A binder for this site on bacterial malonyl-[acyl-carrier protein] O-methyltransferase had to satisfy three kinds of chemistry at once. An exposed strand offered backbone hydrogen bonds, aromatic and aliphatic side chains offered surface to bury, and charged residues beside them needed either partners or water. All structures, like the effect of every substitution, were computed predictions rather than measurements.

The target sequence: MVFKFPTEEWQRLVSPERETWQNPKELLNATNPTKEEVWADLGCGPGYFTLPLAERVKRVYAIDYDERMLDLCRYRAESMGLKNIEYVLCTEEKIPLASEEVDVSLLANLLHELVNPGAFLEEVRRITKQGGKIILIDWQPVPSPAGPPLEKRIPKEKALNLLIQMGFRHLSDLNTYPYHYFLVFENTLTRTT

The starting design, an 83-residue minibinder: MTLEELAAVVIDMYQFFLKRRGKTMEDPDAMTIEVDGDELIIDLPKEDALFVWTFINFADPNVEVDVYQNEKTGRFIFVVRKK

Folding the sequences together gives this model.
């Protein structure tokens, strides 16, 4: 027997209309990435931000726990002739990169999916250079055309407090996207005992 | 793009995926794909369903993808139509 499969869970992870409310060009305009910078795209998926970033920066680490997403990102990147992307399979507890490898770490639409965000953020701290930036983009708890259920979204204040408690210094709060908060932090790693 | 062009792009991507795992489309369990009139029909193993579905939605945002699953085999069937 063949039955119609409910795709609502898939739609929550991937939305084809994403450019209408999360256009990568707005990220690029807001952050002005340069050819001297190395970026990590954490939870990169099929390369939604990775691919536009790779056209602007020295190197992008495309990081995901789903090997199939990394393969899709690679396929799309190779089809575009992009040669400055490294593909990194991770877990929530370990990102297999050296300490202080990247200038900027991007967490777009990822924080709300993490089971233990503290463990993951410690790895983000480790791989990001001191003085480097952390960019956190995630769903506001407001009605939107896509995204997770409202009750699963992490309010901006809670996300901000979490990163401050982890030792990141809040730099700015941008209004780049209509349904997401856009927080920029500095990795000041001044954790003293 | 046309359904025939979409089918060609999906095949190319899937072959790229299989090659990285030492496999080919000759595997009896591999994805099959056919354009039938106004529909693109894809039959694929359960473990590849989300991956291929994701690619289709990025490759052509102007299609509708109806998704079905065979109870006995666990395989997925996609019926893709232009909007």
């Amino acid at each position: 027997m063949v039955f119609k499969f409910p795709t609502e869970e898939w739609q929550r992870l991937v939305s084809p209309e994403r450019e209408t409310w999360q256009n990568p060009k707005e990220l690029l305009n807001a952050t002005n990435p340069t050819k001297e910078e190395v970026w990590a795209d954490l939870g990169c998926g099929p390369g939604y931000f990775t691919l536009p970033l790779a056209e602007r920066v020295k190197r992008v680490y495309a990081i995901d726990y789903d090997e199939r997403m990394l393969d899709l990102c690679r396929y799309r990147a190779e089809s575009m002739g992009l040669k400055n992307i490294e593909y990194v399979l991770c877990t929530e507890e370990k990102i297999p990169l050296a300490s202080e490898e990247v200038d900027v770490s991007l967490l777009a639409n990822l924080l709300h999916e993490l089971v233990n965000p503290g463990a993951f953020l410690e790895e983000v701290r480790r791989i990001t250079k001191q003085g480097g930036k952390i960019i956190l983009i995630d769903w506001q708890p407001v009605p939107s055309p896509a995204g997770p259920p409202l009750e699963k979204r992490i309010p901006k204040e809670k996300a901000l407090n979490l990163l401050i408690q982890m030792g990141f210094r809040h730099l700015s709060d941008l209004n780049t996207y209509p349904y997401h908060y856009f927080l920029v932090f500095e990795n000041t790693l001044t954790r003293t005992t | 793009m046309t359904l025939e062009e979409l089918a060609a792009v999906v095949i190319d991507m899937y072959q790229f995926f299989l090659k990285r795992r030492g496999k080919t489309m000759e595997d009896p369990d591999a994805m099959t794909i056919e354009v039938d009139g106004d529909e693109l029909i894809i039959d694929l193993p359960k473990e590849d369903a989300l991956f291929v579905w994701t690619f289709i939605n990025f490759a052509d945002p102007n299609v509708e993808v109806d998704v079905y699953q065979n109870e006995k085999t666990g395989r997925f069937i996609f019926v893709v139509r232009k909007k």

The binder's first helix lay along the target helix bearing Asp71 and Tyr75, and its second helix covered target Trp10, Val14 and Leu72. Its third strand paired with the target's N-terminal strand, while its fourth reached target Phe5 and Trp10. Each trial altered the best binder so far, called the parent, and was compared with it.

In the first trial, D12N+M13R+V67I ranked worse than the starting design. In the first helix, Asn12 lost the hydrogen bond and packing that Asp12 had made with target Tyr75. Arg13 still touched that ring and formed a salt bridge with target Asp71, but approached the positive target Arg74, and binder Phe16 lost its contacts. On the third strand, Ile67 reproduced the contacts of valine. The damage therefore seemed to lie in the helix, although no substitution was isolated.

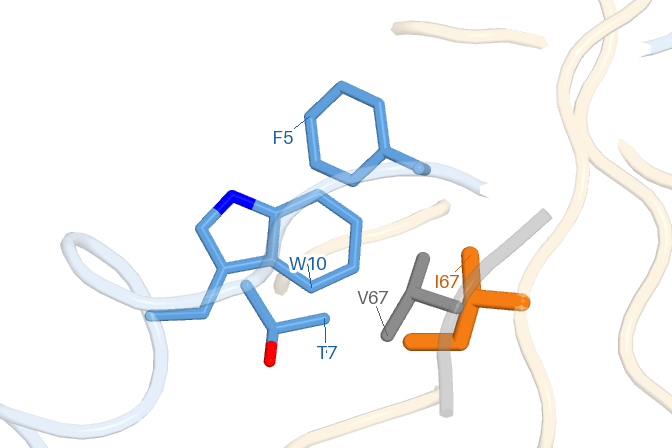
V67I beside target Phe5, Thr7 and Trp10, with the old side chain gray, the new one orange and target residues blue. The close-ups each come from a single predicted structure, whose polar contacts are dashed; the text follows the consensus of the predictions, so the two can differ.

T54S scored about level with the parent and was not kept. In the second helix, Thr54 had rested against target Val14, Pro46 and Leu72, whereas serine only grazed target Leu13, Val14 and Leu72. The packing supplied by threonine's methyl group apparently counted for little.

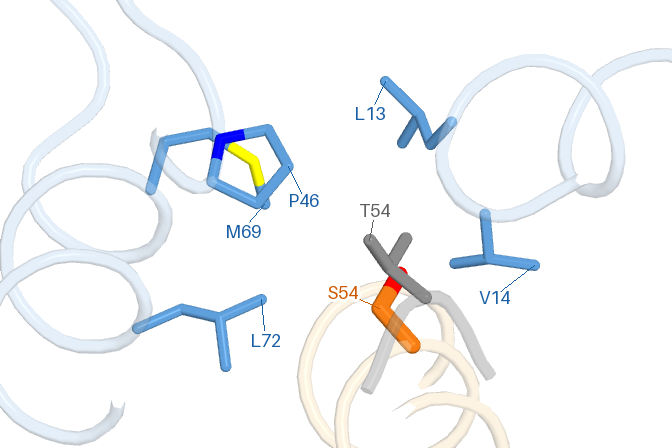
T54S among target Leu13, Val14, Pro46, Met69 and Leu72.

F76I ranked better and became the parent. On the fourth strand, Phe76 had touched target Phe5 and Trp10, and isoleucine retained only Phe5. Binder Lys46 also came against Phe5, while binder Tyr68 left target Val2. A smaller hydrophobic side chain may have let its neighbors settle more comfortably around the target ring.

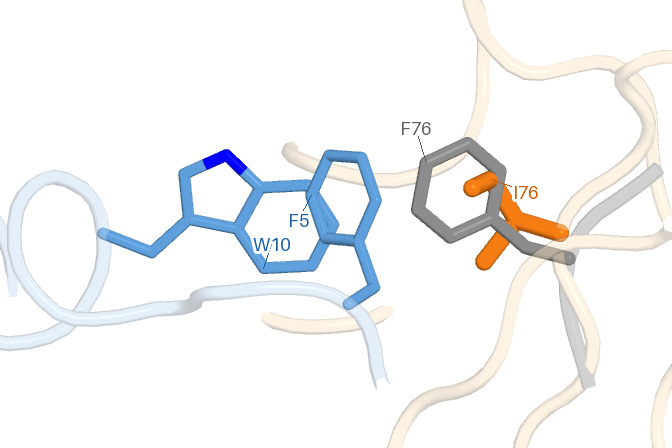
F76I with target Phe5 and Trp10.

The combination F16N+D48W+F58D was a far poorer predicted binder. Asn16 gave up the packing of Phe16 on target Arg74, Tyr75 and Glu78, and Trp48 made no lasting contact where Asp48 had paired with target Arg68. Asp58 exchanged packing on target Pro46 and Arg76 for a salt bridge to that arginine. Binder Asp12 and Met13 also lost their hold on target Tyr75. The new charge pair evidently could not repay these losses, whose separate costs remained unknown.

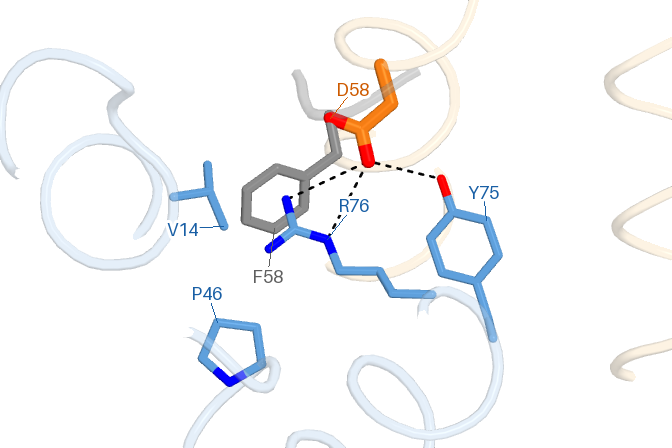
F58D near target Val14, Pro46, Tyr75 and Arg76.

T54L scored below the parent. Leucine kept target Val14 and Leu72 but traded target Pro46 for Met69, and binder Leu50 and Phe58 gained contacts. Those additions did not explain the decline. Since serine had been tolerated, the position may have had limited room for a larger side chain.

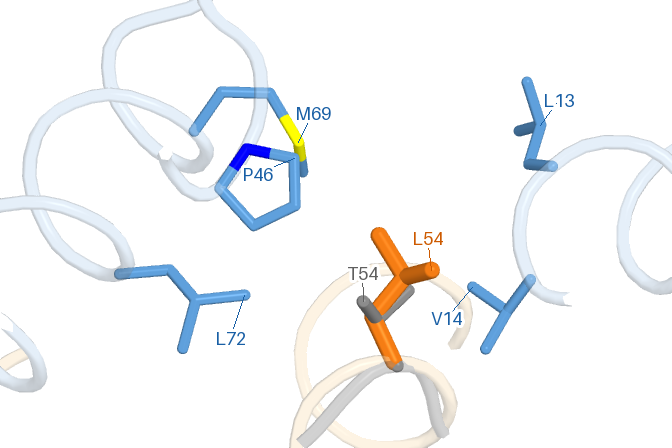
T54L surrounded by target Leu13, Val14, Pro46, Met69 and Leu72.

With D12R alone, the design ranked far worse. Aspartate had hydrogen-bonded to target Tyr75, while arginine found no stable partner. Binder Glu47 and Asp48 also disengaged from target Arg68, amid other shifts in packing. A carboxylate is a good acceptor for a tyrosine hydroxyl, and this bond, also lost with asparagine, probably helped to position the binder.

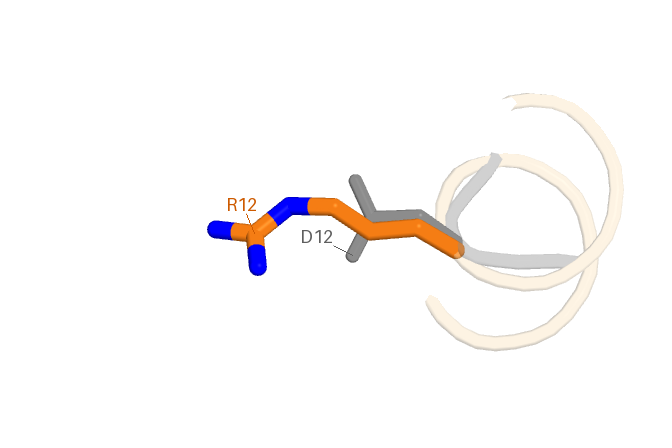
D12R, with the old binder laid onto the new pose and no target residue near enough to draw.

F51E gave a poorer predicted binder. Like phenylalanine, glutamate at this second-helix position lay against target Arg68, but it also brought a negative charge close to target Asp71. Repulsion between the carboxylates was a likely cost.

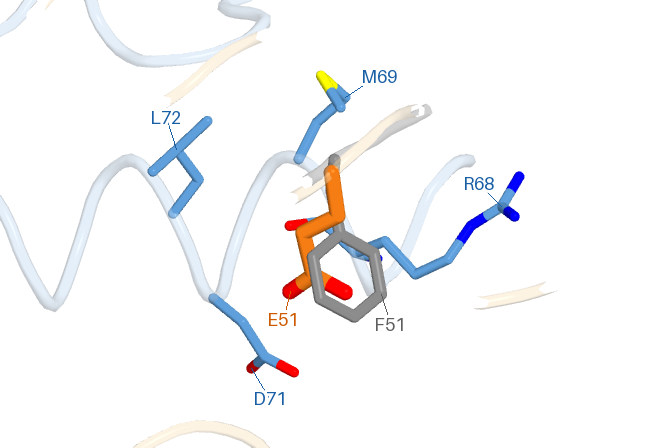
F51E beside target Arg68, Met69, Asp71 and Leu72.

The loop substitution E71N left the ranking essentially unchanged, and the parent stayed. Both residues made a backbone hydrogen bond with target Met1 and touched target Phe3. Neither interaction appeared to need the negative charge.

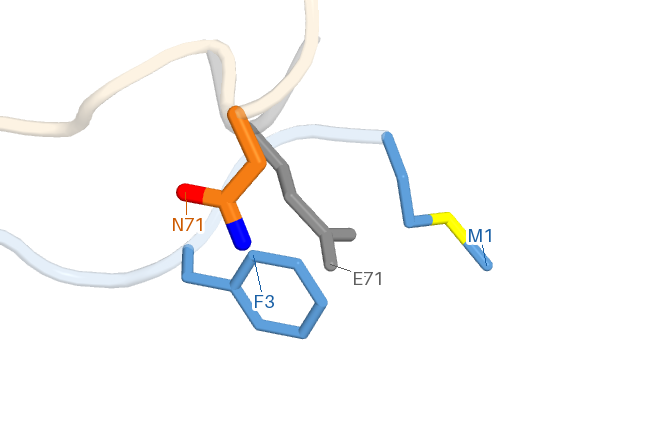
E71N with target Met1 and Phe3.

F51M scored above the parent and was carried forward. In that parent Phe51 had packed only against target Arg68, whereas methionine reached target Leu72 as well. A flexible, uncharged chain plausibly fitted between the leucine and the arginine's hydrocarbon stem better than a rigid ring, without the repulsion that glutamate had brought.

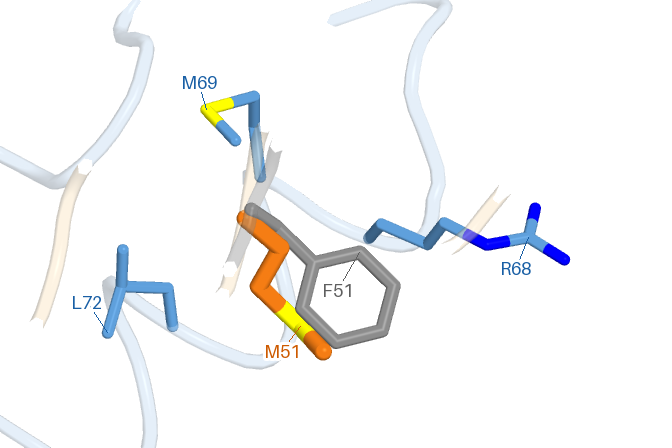
F51M beside target Arg68, Met69 and Leu72.

D12Y+F16E+I76Q ranked worse. Tyr12 lost the hydrogen bond and packing with target Tyr75, and Glu16 abandoned the patch formed by target Arg74, Tyr75 and Glu78. Gln76 still touched target Phe5, while binder Thr54 drew away from target Val14 and Pro46. The first-helix losses resembled those in earlier trials, but a penalty for the polar glutamine could not be excluded.

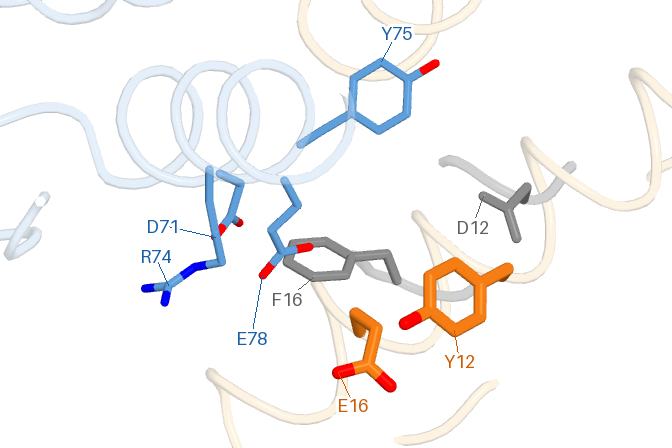
F16E and D12Y with target Asp71, Arg74, Tyr75 and Glu78.

Reversing a loop charge with K72E made no appreciable difference to the ranking, so the parent was retained. Lysine and glutamate each merely brushed target Met1, as expected for a position at the margin of the interface.

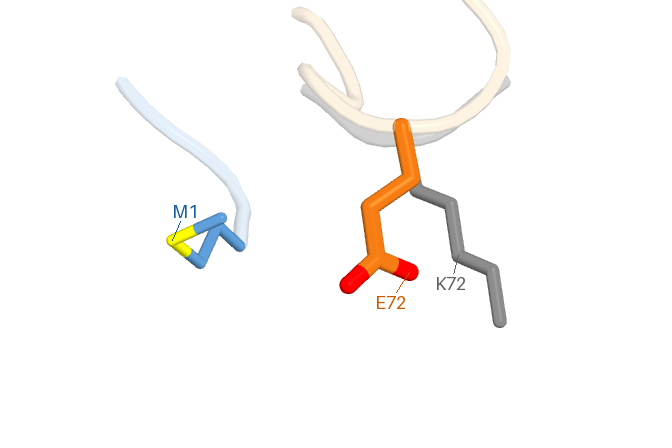
K72E near target Met1.

M13W scored far below the parent. Methionine had lain against target Tyr75, and tryptophan spread onto target Asp71 and Leu72 as well. Meanwhile binder Phe16 lost target Glu78, binder Phe17 lost target Asp71, and binder Glu47 lost target Arg68. The bulky indole seemed to gain its contacts by displacing those of other residues.

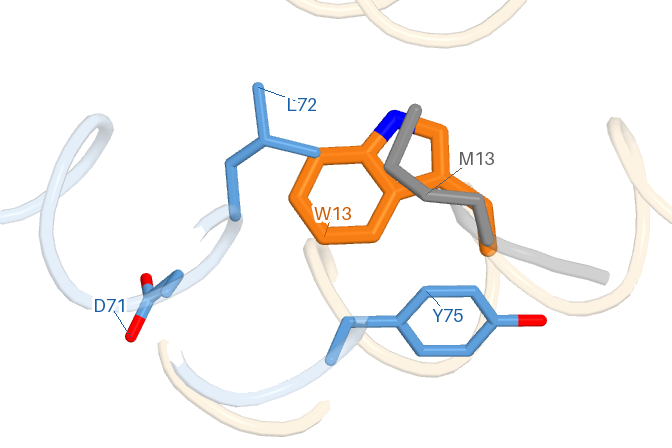
M13W against target Asp71, Leu72 and Tyr75.

L50D was also a far poorer predicted binder. Leu50, in the second helix, had packed against target Trp10 and Met69. Aspartate stayed beside Trp10 and formed a salt bridge with target Arg68, but binder Phe17 lost target Arg68 and Asp71, and binder Lys46 left target Phe5. Stripping water from a carboxylate in such hydrophobic surroundings probably cost more than was returned by the salt bridge and by new hydrogen bonds from binder Trp53 to the target backbone.

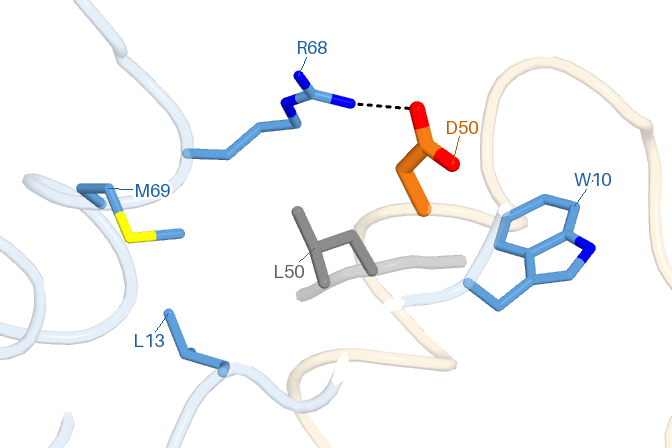
L50D among target Trp10, Leu13, Arg68 and Met69.

I76L ranked about the same as the parent and was set aside. Leucine kept target Phe5 and restored the contact with target Trp10 that phenylalanine had once made. Touching Trp10 from this position thus appeared unimportant, and either aliphatic isomer served.

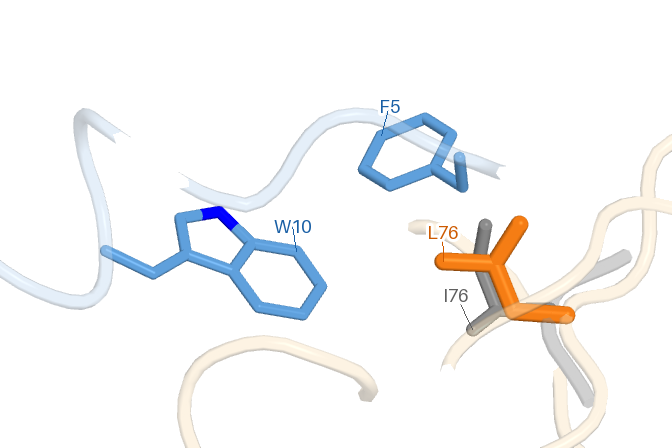
I76L with target Phe5 and Trp10.

R21H produced a better predicted binder, which became the parent. In the first helix, Arg21 had formed salt bridges with target Glu67 and Asp71. Histidine kept the packing on Glu67 and hydrogen-bonded to Asp71. The contacts alone did not explain the gain, though exposed salt bridges often contribute little, and a shorter side chain loses less freedom on binding.

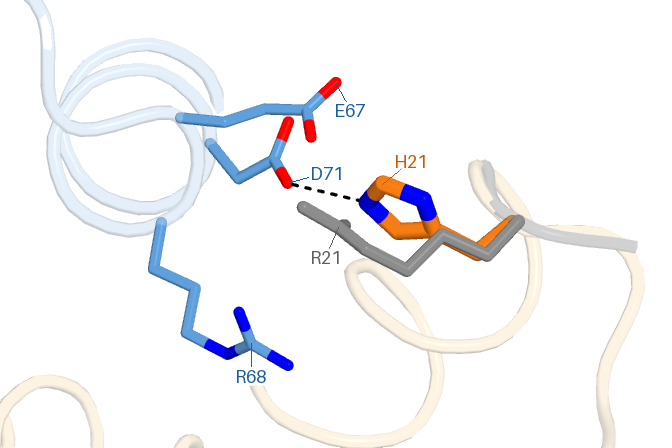
R21H beside target Glu67, Arg68 and Asp71.

E71V scored on a par with the parent and was not adopted. Valine preserved the backbone hydrogen bond to target Met1 and the contact with target Phe3, adding some packing on Met1. As with asparagine, the main chain seemed to do the work.

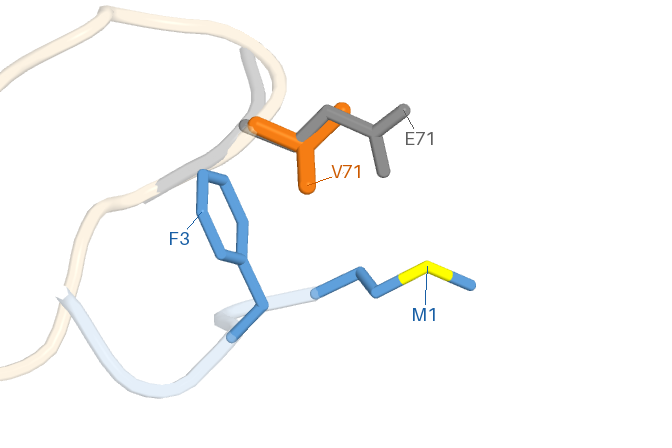
E71V with target Met1 and Phe3.

V9A+F58L+K72E ranked better, and all three substitutions were carried forward. Ala9 in the first helix, like valine, only skimmed target Tyr75. Leu58 in the second kept the contacts of phenylalanine with target Pro46 and Arg76, and Glu72 remained at the fringe of target Met1. K72E had been neutral alone, which pointed toward the other two substitutions, but neither was isolated and the unchanged contacts offered no explanation.

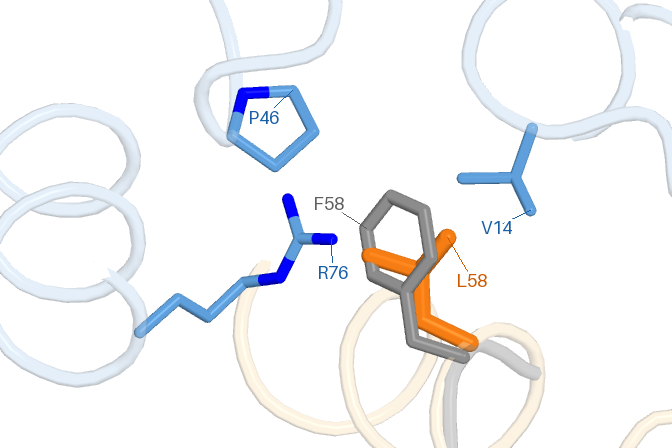
F58L near target Val14, Pro46 and Arg76.

K46V left the ranking about where it was, and the parent stood. In the second helix, Lys46 had leaned on target Phe5, whereas valine made no persistent contact. That interaction, first seen with F76I, therefore seemed dispensable.

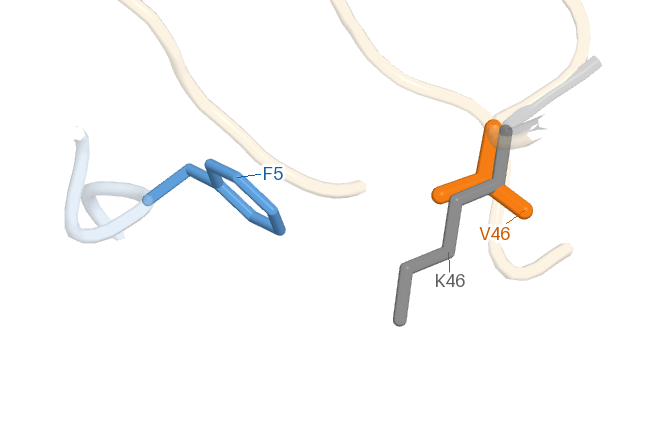
K46V near target Phe5.

The best design overall carried V9A+R21H+F51M+F58L+K72E+F76I. It ranked far better than the start, and its interface was predicted with confidence.

Its sequence: MTLEELAAAVIDMYQFFLKRHGKTMEDPDAMTIEVDGDELIIDLPKEDALMVWTFINLADPNVEVDVYQNEETGRIIFVVRKK

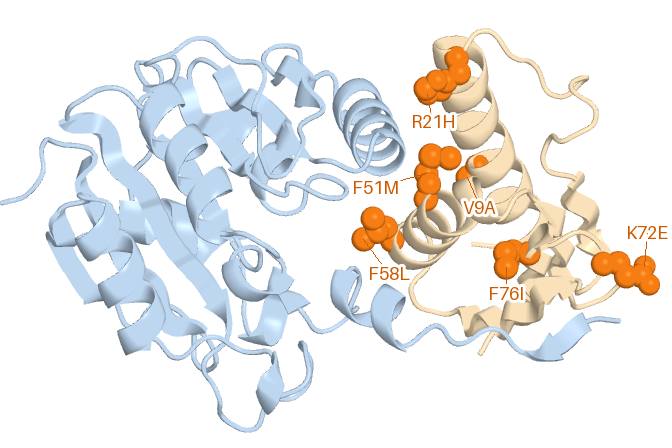
The final complex, with the target pale blue, the binder pale orange and side chains that differ from the start as orange spheres.

The predictions favored a binder whose first helix gripped target Tyr75 and its neighbors, with a short hydrogen-bond acceptor at Asp12, a slender hydrophobic chain at Met13 and an aromatic ring at Phe16, although the last was changed only in combinations. Histidine was preferred to arginine at binder position 21, facing target Glu67 and Asp71. In the second helix they favored nonpolar side chains: Leu50 against target Trp10, flexible Met51 against target Arg68 and Leu72, and leucine or phenylalanine at position 58 against target Pro46 and Arg76. Position 54 did best with a small residue.

Along the target's N-terminal segment, the modelled interface used backbone hydrogen bonds from binder Val67, Gln69 and Glu71, with a medium aliphatic residue at binder position 76 against target Phe5. Binder positions 46, 71 and 72 tolerated the side chains tried. The predictions disfavored losing the hydrogen bond to target Tyr75, adding bulk at binder positions 13 or 54, and placing a carboxylate at 50 or 51, even where a substitution brought extra packing or a new salt bridge.